# Side-chain replacements in a nanobody against a Runella nucleotidyltransferase domain

The target is a polymerase beta nucleotidyltransferase domain-containing protein from Runella, and the sequence used may represent a single domain of it.

Target sequence: MVSSFAFFDEIKNYLRQQRVTKAALFGSFARGEQHEFSDIDLAIEKEGMTFFELLQMEEDLEKLTQRKIDIVEFSAIKPSIRPYIIKDLIRLV

The binder is a nanobody (VHH) of 113 residues.

Starting design: DVQLQASGGGSVQAGGSLRLSCVASQNLDDGWYLGWYRQVPGSQRERVALIRGSNTAYAGSVEGRFTISRDNAKNSIYLQMNNLKPEDSAVYYCRARFLSAYWGQGTQVTVSS

Computed backbone of the complex, before any changes:
Amino acid sequence: MVSSFAFFDEIKNYLRQQRVTKAALFGSFARGEQHEFSDIDLAIEKEGMTFFELLQMEEDLEKLTQRKIDIVEFSAIKPSIRPYIIKDLIRLV
Amino acid sequence: DVQLQASGGGSVQAGGSLRLSCVASQNLDDGWYLGWYRQVPGSQRERVALIRGSNTAYAGSVEGRFTISRDNAKNSIYLQMNNLKPEDSAVYYCRARFLSAYWGQGTQVTVSS
Repeated sequence: MVSSFAFFDEIKNYLRQQRVTKAALFGSFARGEQHEFSDIDLAIEKEGMTFFELLQMEEDLEKLTQRKIDIVEFSAIKPSIRPYIIKDLIRLV
Repeated sequence: DVQLQASGGGSVQAGGSLRLSCVASQNLDDGWYLGWYRQVPGSQRERVALIRGSNTAYAGSVEGRFTISRDNAKNSIYLQMNNLKPEDSAVYYCRARFLSAYWGQGTQVTVSS
């Protein structure tokens, strides 16, 4: 259950402001296995997103959440591993 | 599951060059976020250089002096460090991440004036 973390609303608002079209949590937060120091793992989709823009988003979200943010693009996830992460996704946008 | 072995550190005089290498235990495709970080005692690790596919990004303090590259045939990531300065002295770590993140053991770089 990820609803207990107030910063998820801030993440949703930030991603919408950045015109992200699709975003989901995965990893420990999606599975409810997070700890005090767990990283936040996000998969996102945004048309025309650059490597520099992705890095800027990570930095901005790290300031908002005070946690390390690891962003991957949905398009970069290989079809062979996609089923393993899709089963645990929690949609944010 | 990915093991990273960093090497190539050492001592050089200011203005010198070093090349760091990091060998991965498996092939890392163009989707992986690969990079070099550094840490001085008493500070947090900082990003130095990142590469994903053909895209690169550098910390402002090293831009123009450092070059990150990769060799997929050797499962290796490199950091070419030119015009080294004493403030570049640190332990350098390679990192590879996609769904999970993996760190290499550090390699010491010492630059004397």

The site on the target spans helical residues including F51, L55, E58 and I81, strand residues including D70 to E73, and loop residues including F26, D39, K68 and K78. Both chains are numbered sequentially, not by an antibody scheme. All structures and binding outcomes here come from computation, not experiment. Each design makes one replacement in the best design so far and is compared with it.

## Design 1: R97→Y

R97→Y, in CDR3, is predicted to diminish binding. The arginine forms salt bridges with target E58 and D70, lies against D70, and hydrogen-bonds to the backbone of target I71. With tyrosine the complex cannot be modelled reliably, plausibly because a neutral ring cannot pair with these carboxylates. R97 stays.

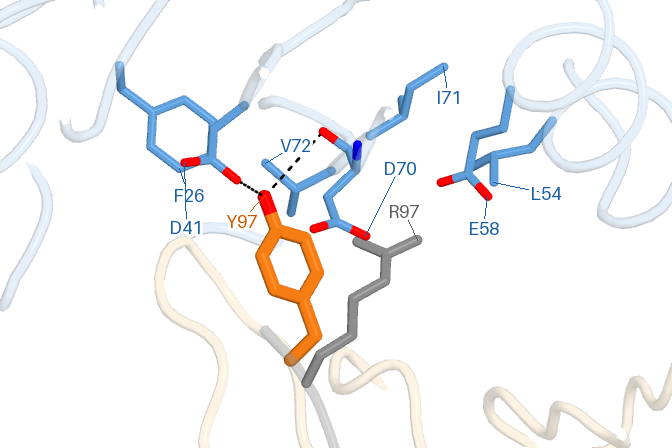
R97→Y, with the old side chain in gray, the new one in orange, and target residues including E58, D70 and I71 in blue. Throughout, dashed lines are the polar contacts of just the one model drawn; the description keeps to bonds found in a majority of the models.

## Design 2: L50→R

Predicted binding diminishes with L50→R in CDR2. Leucine rests against target F51 and L55, whereas the arginine variant has no dependable placement on the target. A charged group is probably ill suited to this hydrophobic patch, and L50 is retained.

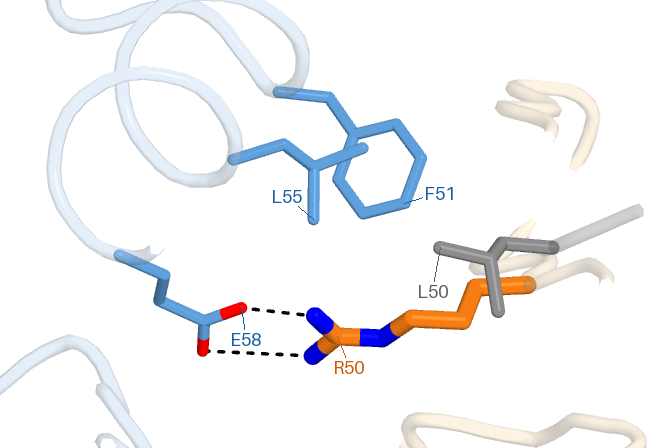
L50→R with target F51, L55 and E58.

## Design 3: T56→I

The CDR2 replacement T56→I is predicted to boost binding. Threonine and isoleucine both only graze target F51 and F52, so direct contacts do not explain the gain. Elsewhere, binder W103 comes to rest against target K68, and binder R95 no longer sits close to that like charge, which may help. I56 is carried forward.

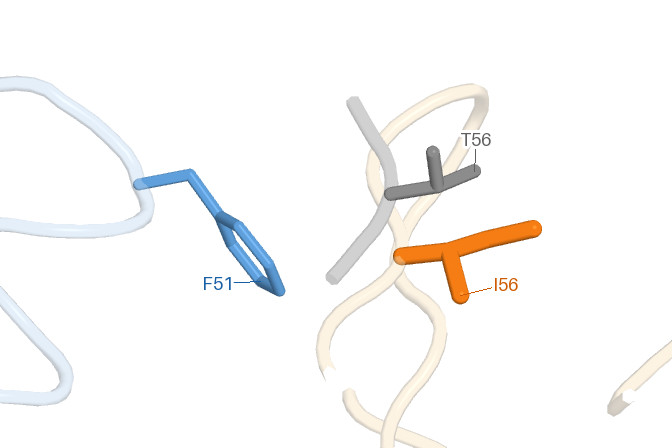
T56→I beside target F51.

## Design 4: N55→Y

N55→Y, also in CDR2, is expected to diminish binding. Asparagine and tyrosine each lie against target F51, so the larger ring finds no new partner. The contacts leave the loss unexplained, and N55 remains.

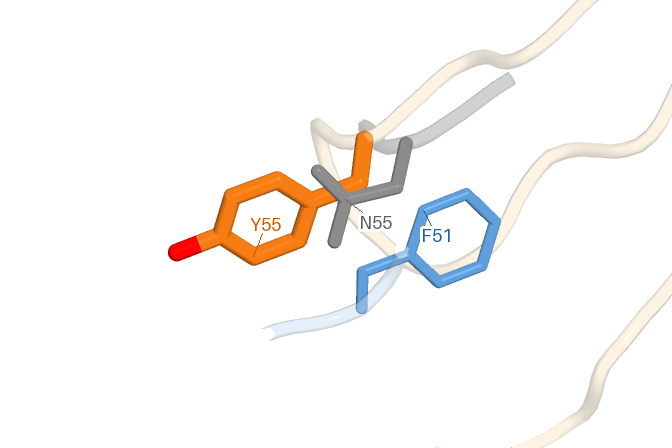
N55→Y beside target F51.

## Design 5: F98→Y

In CDR3, F98→Y is predicted to boost binding. In the best design so far, phenylalanine contacts target A76. Tyrosine hydrogen-bonds to the backbone of target A76 and K78 and nestles against K78 and I81. Its hydroxyl probably anchors the ring to exposed main chain while preserving nonpolar contact. The design with I56 and Y98 becomes the best so far.

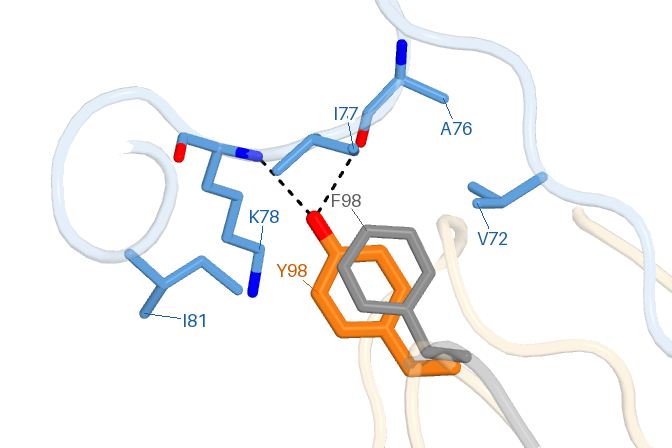
F98→Y with target residues including A76, K78 and I81.

## Design 6: R95→N

Replacing CDR3 arginine with asparagine, R95→N, is predicted to diminish binding. Arginine forms salt bridges with target D39 and D70, while asparagine holds no lasting contact with the target. It is probably too short to reach the aspartates and has no charge to offer them. R95 is kept.

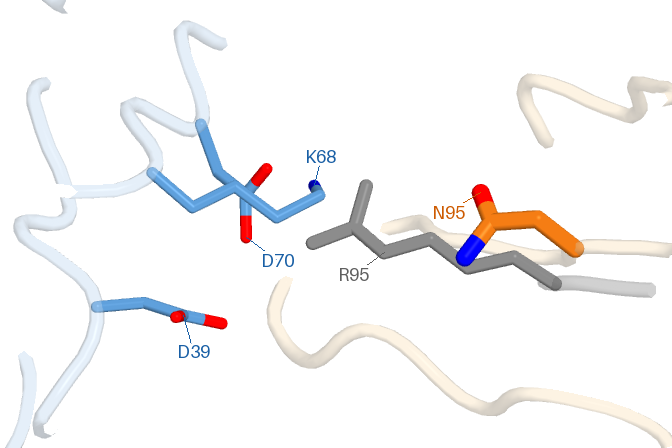
R95→N with target D39, K68 and D70.

## Design 7: R95→Y

R95→Y leaves predicted binding essentially unchanged. The salt bridges to target D39 and D70 disappear, but tyrosine lies along target K68 and hydrogen-bonds to it. Binder Y37 also gains contact with K68, while binder R97 ends up near that like charge and binder L50 loses target F51. The new contacts appear to offset the losses, and without a net gain R95 stays.

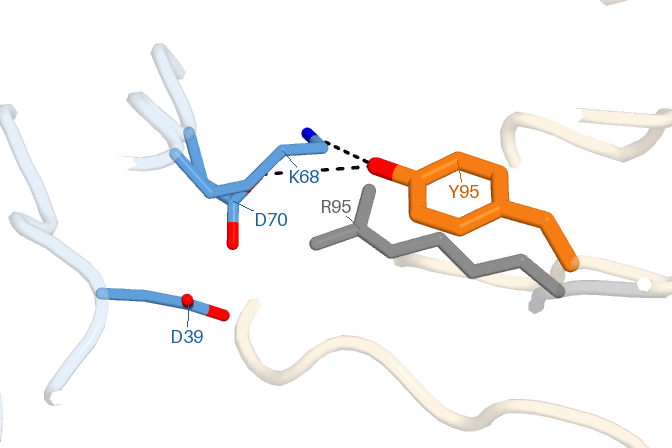
R95→Y with target D39, K68 and D70.

## Design 8: Y98→I

Y98→I is predicted to diminish binding sharply. Tyrosine supplies hydrogen bonds to the backbone of target A76 and K78 and contact with K78 and I81. With isoleucine, no trustworthy model of the complex emerges. A shorter side chain without a hydroxyl presumably cannot provide the same anchor, and Y98 is retained.

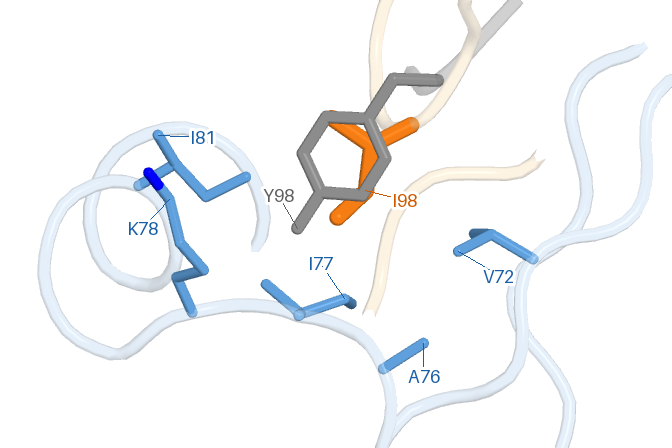
Y98→I with target residues including A76, K78 and I81.

## Design 9: A101→S

Binding is predicted to diminish with A101→S in CDR3. Alanine and serine both make only marginal contact with target D70, and the added hydroxyl gains no hydrogen bond to the target. The contacts offer no clear cause for the decline. A101 stays.

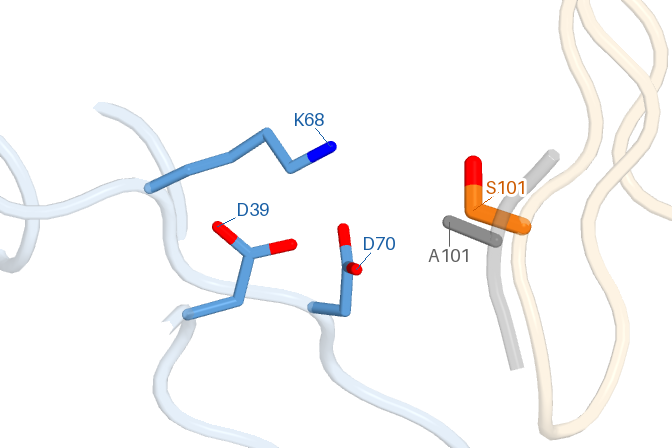
A101→S with target D39, K68 and D70.

## Design 10: R52→G

The CDR2 replacement R52→G is expected to diminish binding greatly. Arginine lies against target F51, which glycine scarcely reaches. Binder R47 gains a salt bridge with target E62 but loses its contact with target L55, and binder L99 picks up target I77. Removing the side chain probably uncovers part of F51 and may also loosen the loop. R52 is kept.

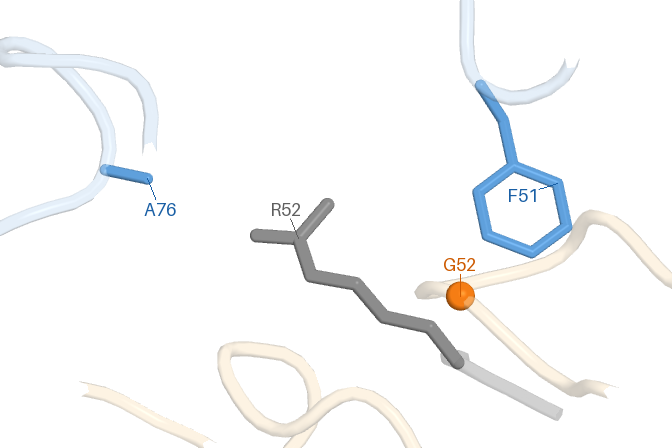
R52→G with target F51 and A76.

## Design 11: Y33→I

In CDR1, Y33→I is predicted to boost binding greatly. Tyrosine contacts target F51 and L54, whereas isoleucine keeps only F51. Binder A57 also loses F51, but binder R47 gains a hydrogen bond to the backbone of target L55, and binder R52 recovers the salt bridge with target E73 seen in the starting design. The smaller side chain may let these arginines settle into better positions. I33 joins I56 and Y98 in the best design so far.

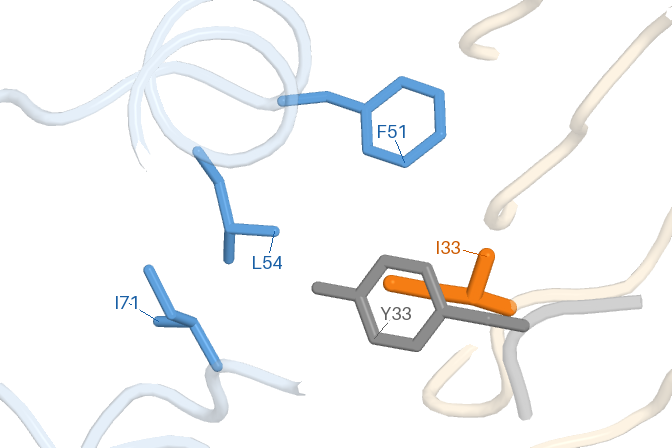
Y33→I with target F51, L54 and I71.

## Design 12: R95→V

R95→V is predicted to diminish binding. Valine gives up the salt bridges to target D39 and D70 and makes no stable contact in their place. Binder Y98 gains contact with target K78, but binder R97 loses its hydrogen bond to target I71 and sits near the like-charged target K68. A short nonpolar side chain seems a poor match for this charged patch, and R95 remains.

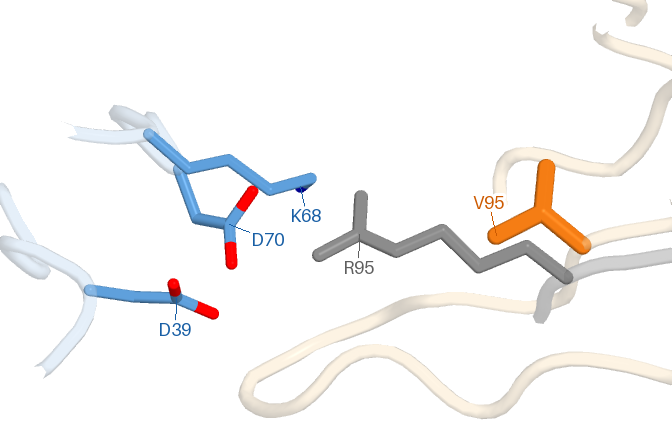
R95→V with target D39, K68 and D70.

## Design 13: R95→M

With R95→M, computed binding diminishes. Methionine is long and flexible, yet nothing persistent replaces the salt bridges to target D39 and D70. Binder R97 again lies near target K68, and binder Y98 trades side-chain contact with target A76 for K78. Length without a charged or strongly hydrogen-bonding tip appears insufficient, so R95 is retained.

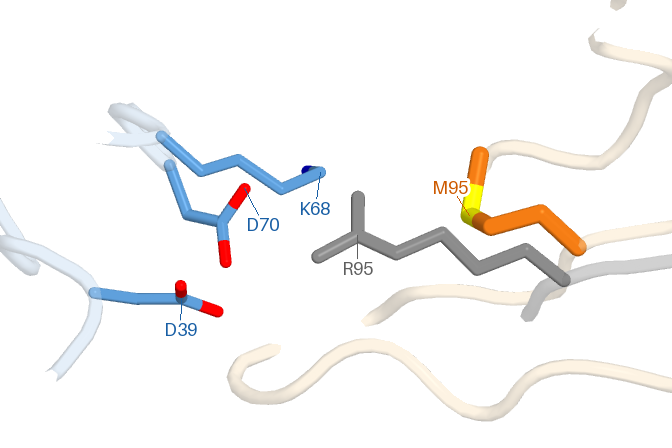
R95→M with target D39, K68 and D70.

## Design 14: N55→Q

N55→Q has no appreciable effect on predicted binding. Glutamine rests against target F51 as asparagine does, suggesting that this position accommodates a slightly longer amide without benefiting from it. N55 stays.

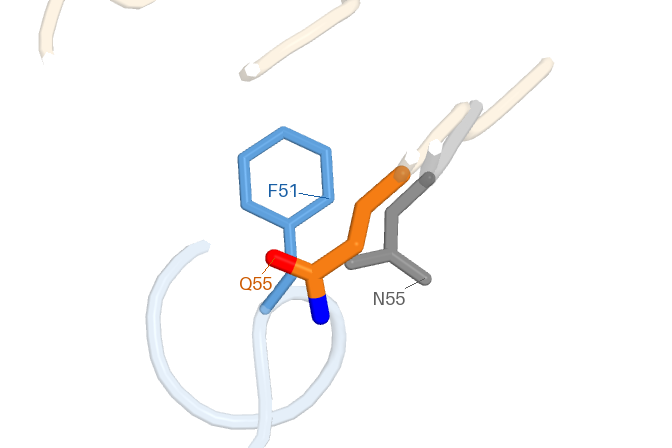
N55→Q beside target F51.

## Design 15: R97→M

R97→M is predicted to diminish binding severely. Methionine can reproduce neither the salt bridges to target E58 and D70 nor the hydrogen bond to the backbone of I71, and the modelled binding arrangement becomes uncertain. Together with the tyrosine result, this points to a need for arginine's charged, hydrogen-bonding head. R97 is kept.

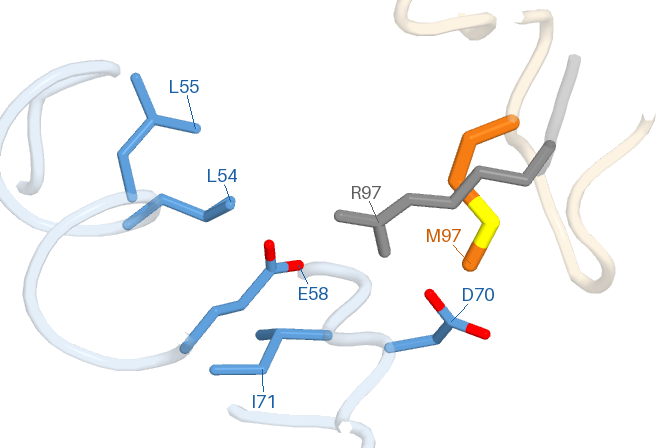
R97→M with target residues including E58, D70 and I71.

## Design 16: Y98→I

Made this time in the presence of I33, Y98→I is predicted to diminish binding. Tyrosine hydrogen-bonds to the backbone of target A76 and K78 and lies against A76 and I81, whereas isoleucine only brushes target V72. Binder R47 gains a salt bridge with target E62, which apparently does not compensate. The penalty is smaller than in design 8, perhaps because the rest of the interface now holds better. Y98 remains.

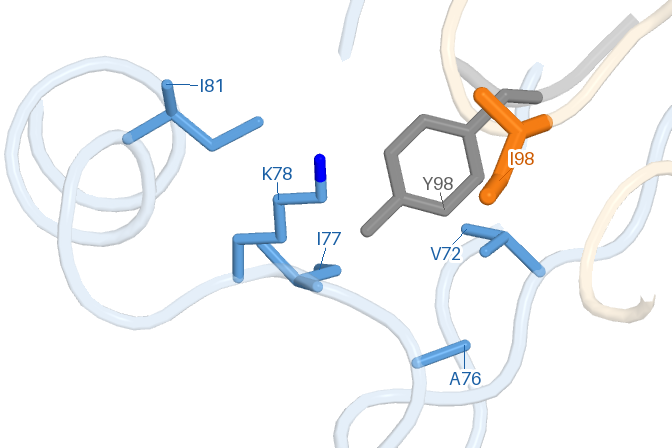
Y98→I with target residues including V72, A76, K78 and I81.

## Design 17: R95→K

The conservative replacement R95→K is expected to diminish binding. Lysine keeps the salt bridge with target D70 but loses the one with D39. Positive charge alone therefore seems insufficient, probably because arginine's broad guanidinium group spans both aspartates more readily than lysine's amine. R95 is retained.

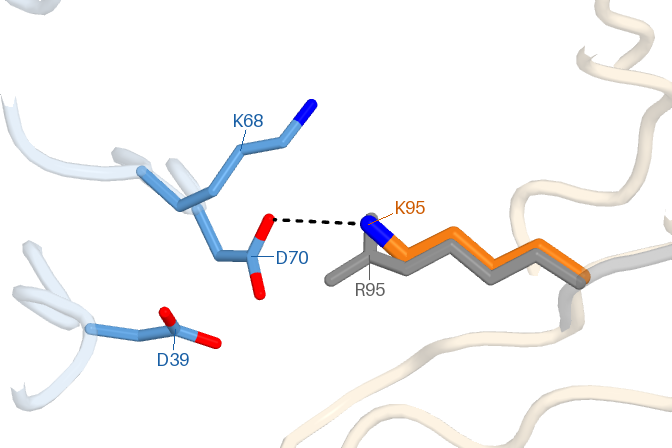
R95→K with target D39, K68 and D70.

## The best design and what the target favors

The best design overall is design 11, which carries Y33→I + T56→I + F98→Y. Together these replacements are predicted to boost binding greatly over the starting design, and the interface is modelled with confidence.

Final design: DVQLQASGGGSVQAGGSLRLSCVASQNLDDGWILGWYRQVPGSQRERVALIRGSNIAYAGSVEGRFTISRDNAKNSIYLQMNNLKPEDSAVYYCRARYLSAYWGQGTQVTVSS

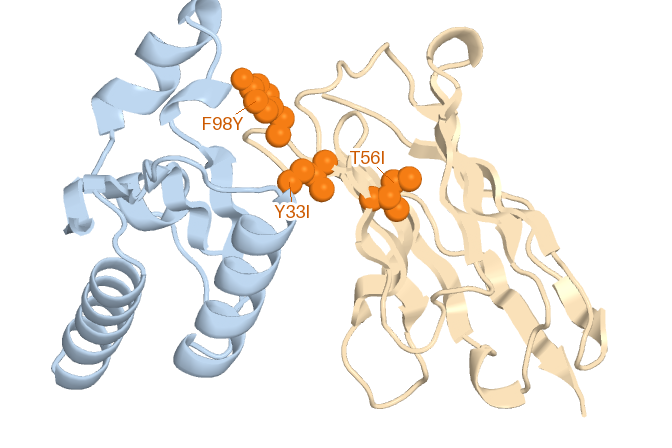
The whole final complex, with the target in pale blue, the binder in pale orange, and side chains that differ from the start as orange spheres.

The predictions favor arginines facing the target's acidic residues. Binder R97 links target E58 and D70 and reaches the backbone of I71, while binder R95 spans D39 and D70. Among the alternatives tried at 95, only tyrosine breaks even, apparently by engaging target K68 instead. Framework R47 pairs with target E58 and E59, and binder D29 with target K78, though neither position is tested by replacement.

Around the target's hydrophobic F51 and L55, the predictions favor compact nonpolar side chains, with isoleucine at binder 33 and leucine at 50. Binder R52 both covers F51 and pairs with target E73. Isoleucine is preferred to threonine at 56 despite little direct contact, and either amide serves at 55. At binder 98, the favored residue is tyrosine, whose ring meets target I81 and whose hydroxyl can reach the backbone of A76 and K78. Beside it, the untested L99 contacts target F26, V72, I81 and I85.

The changes the predictions disfavor are loss of arginine at 97, glycine at 52, isoleucine at 98, arginine at 50, and asparagine, valine, methionine or lysine at 95. Tyrosine at 55 and serine at 101 are also disfavored, for reasons the contacts do not reveal.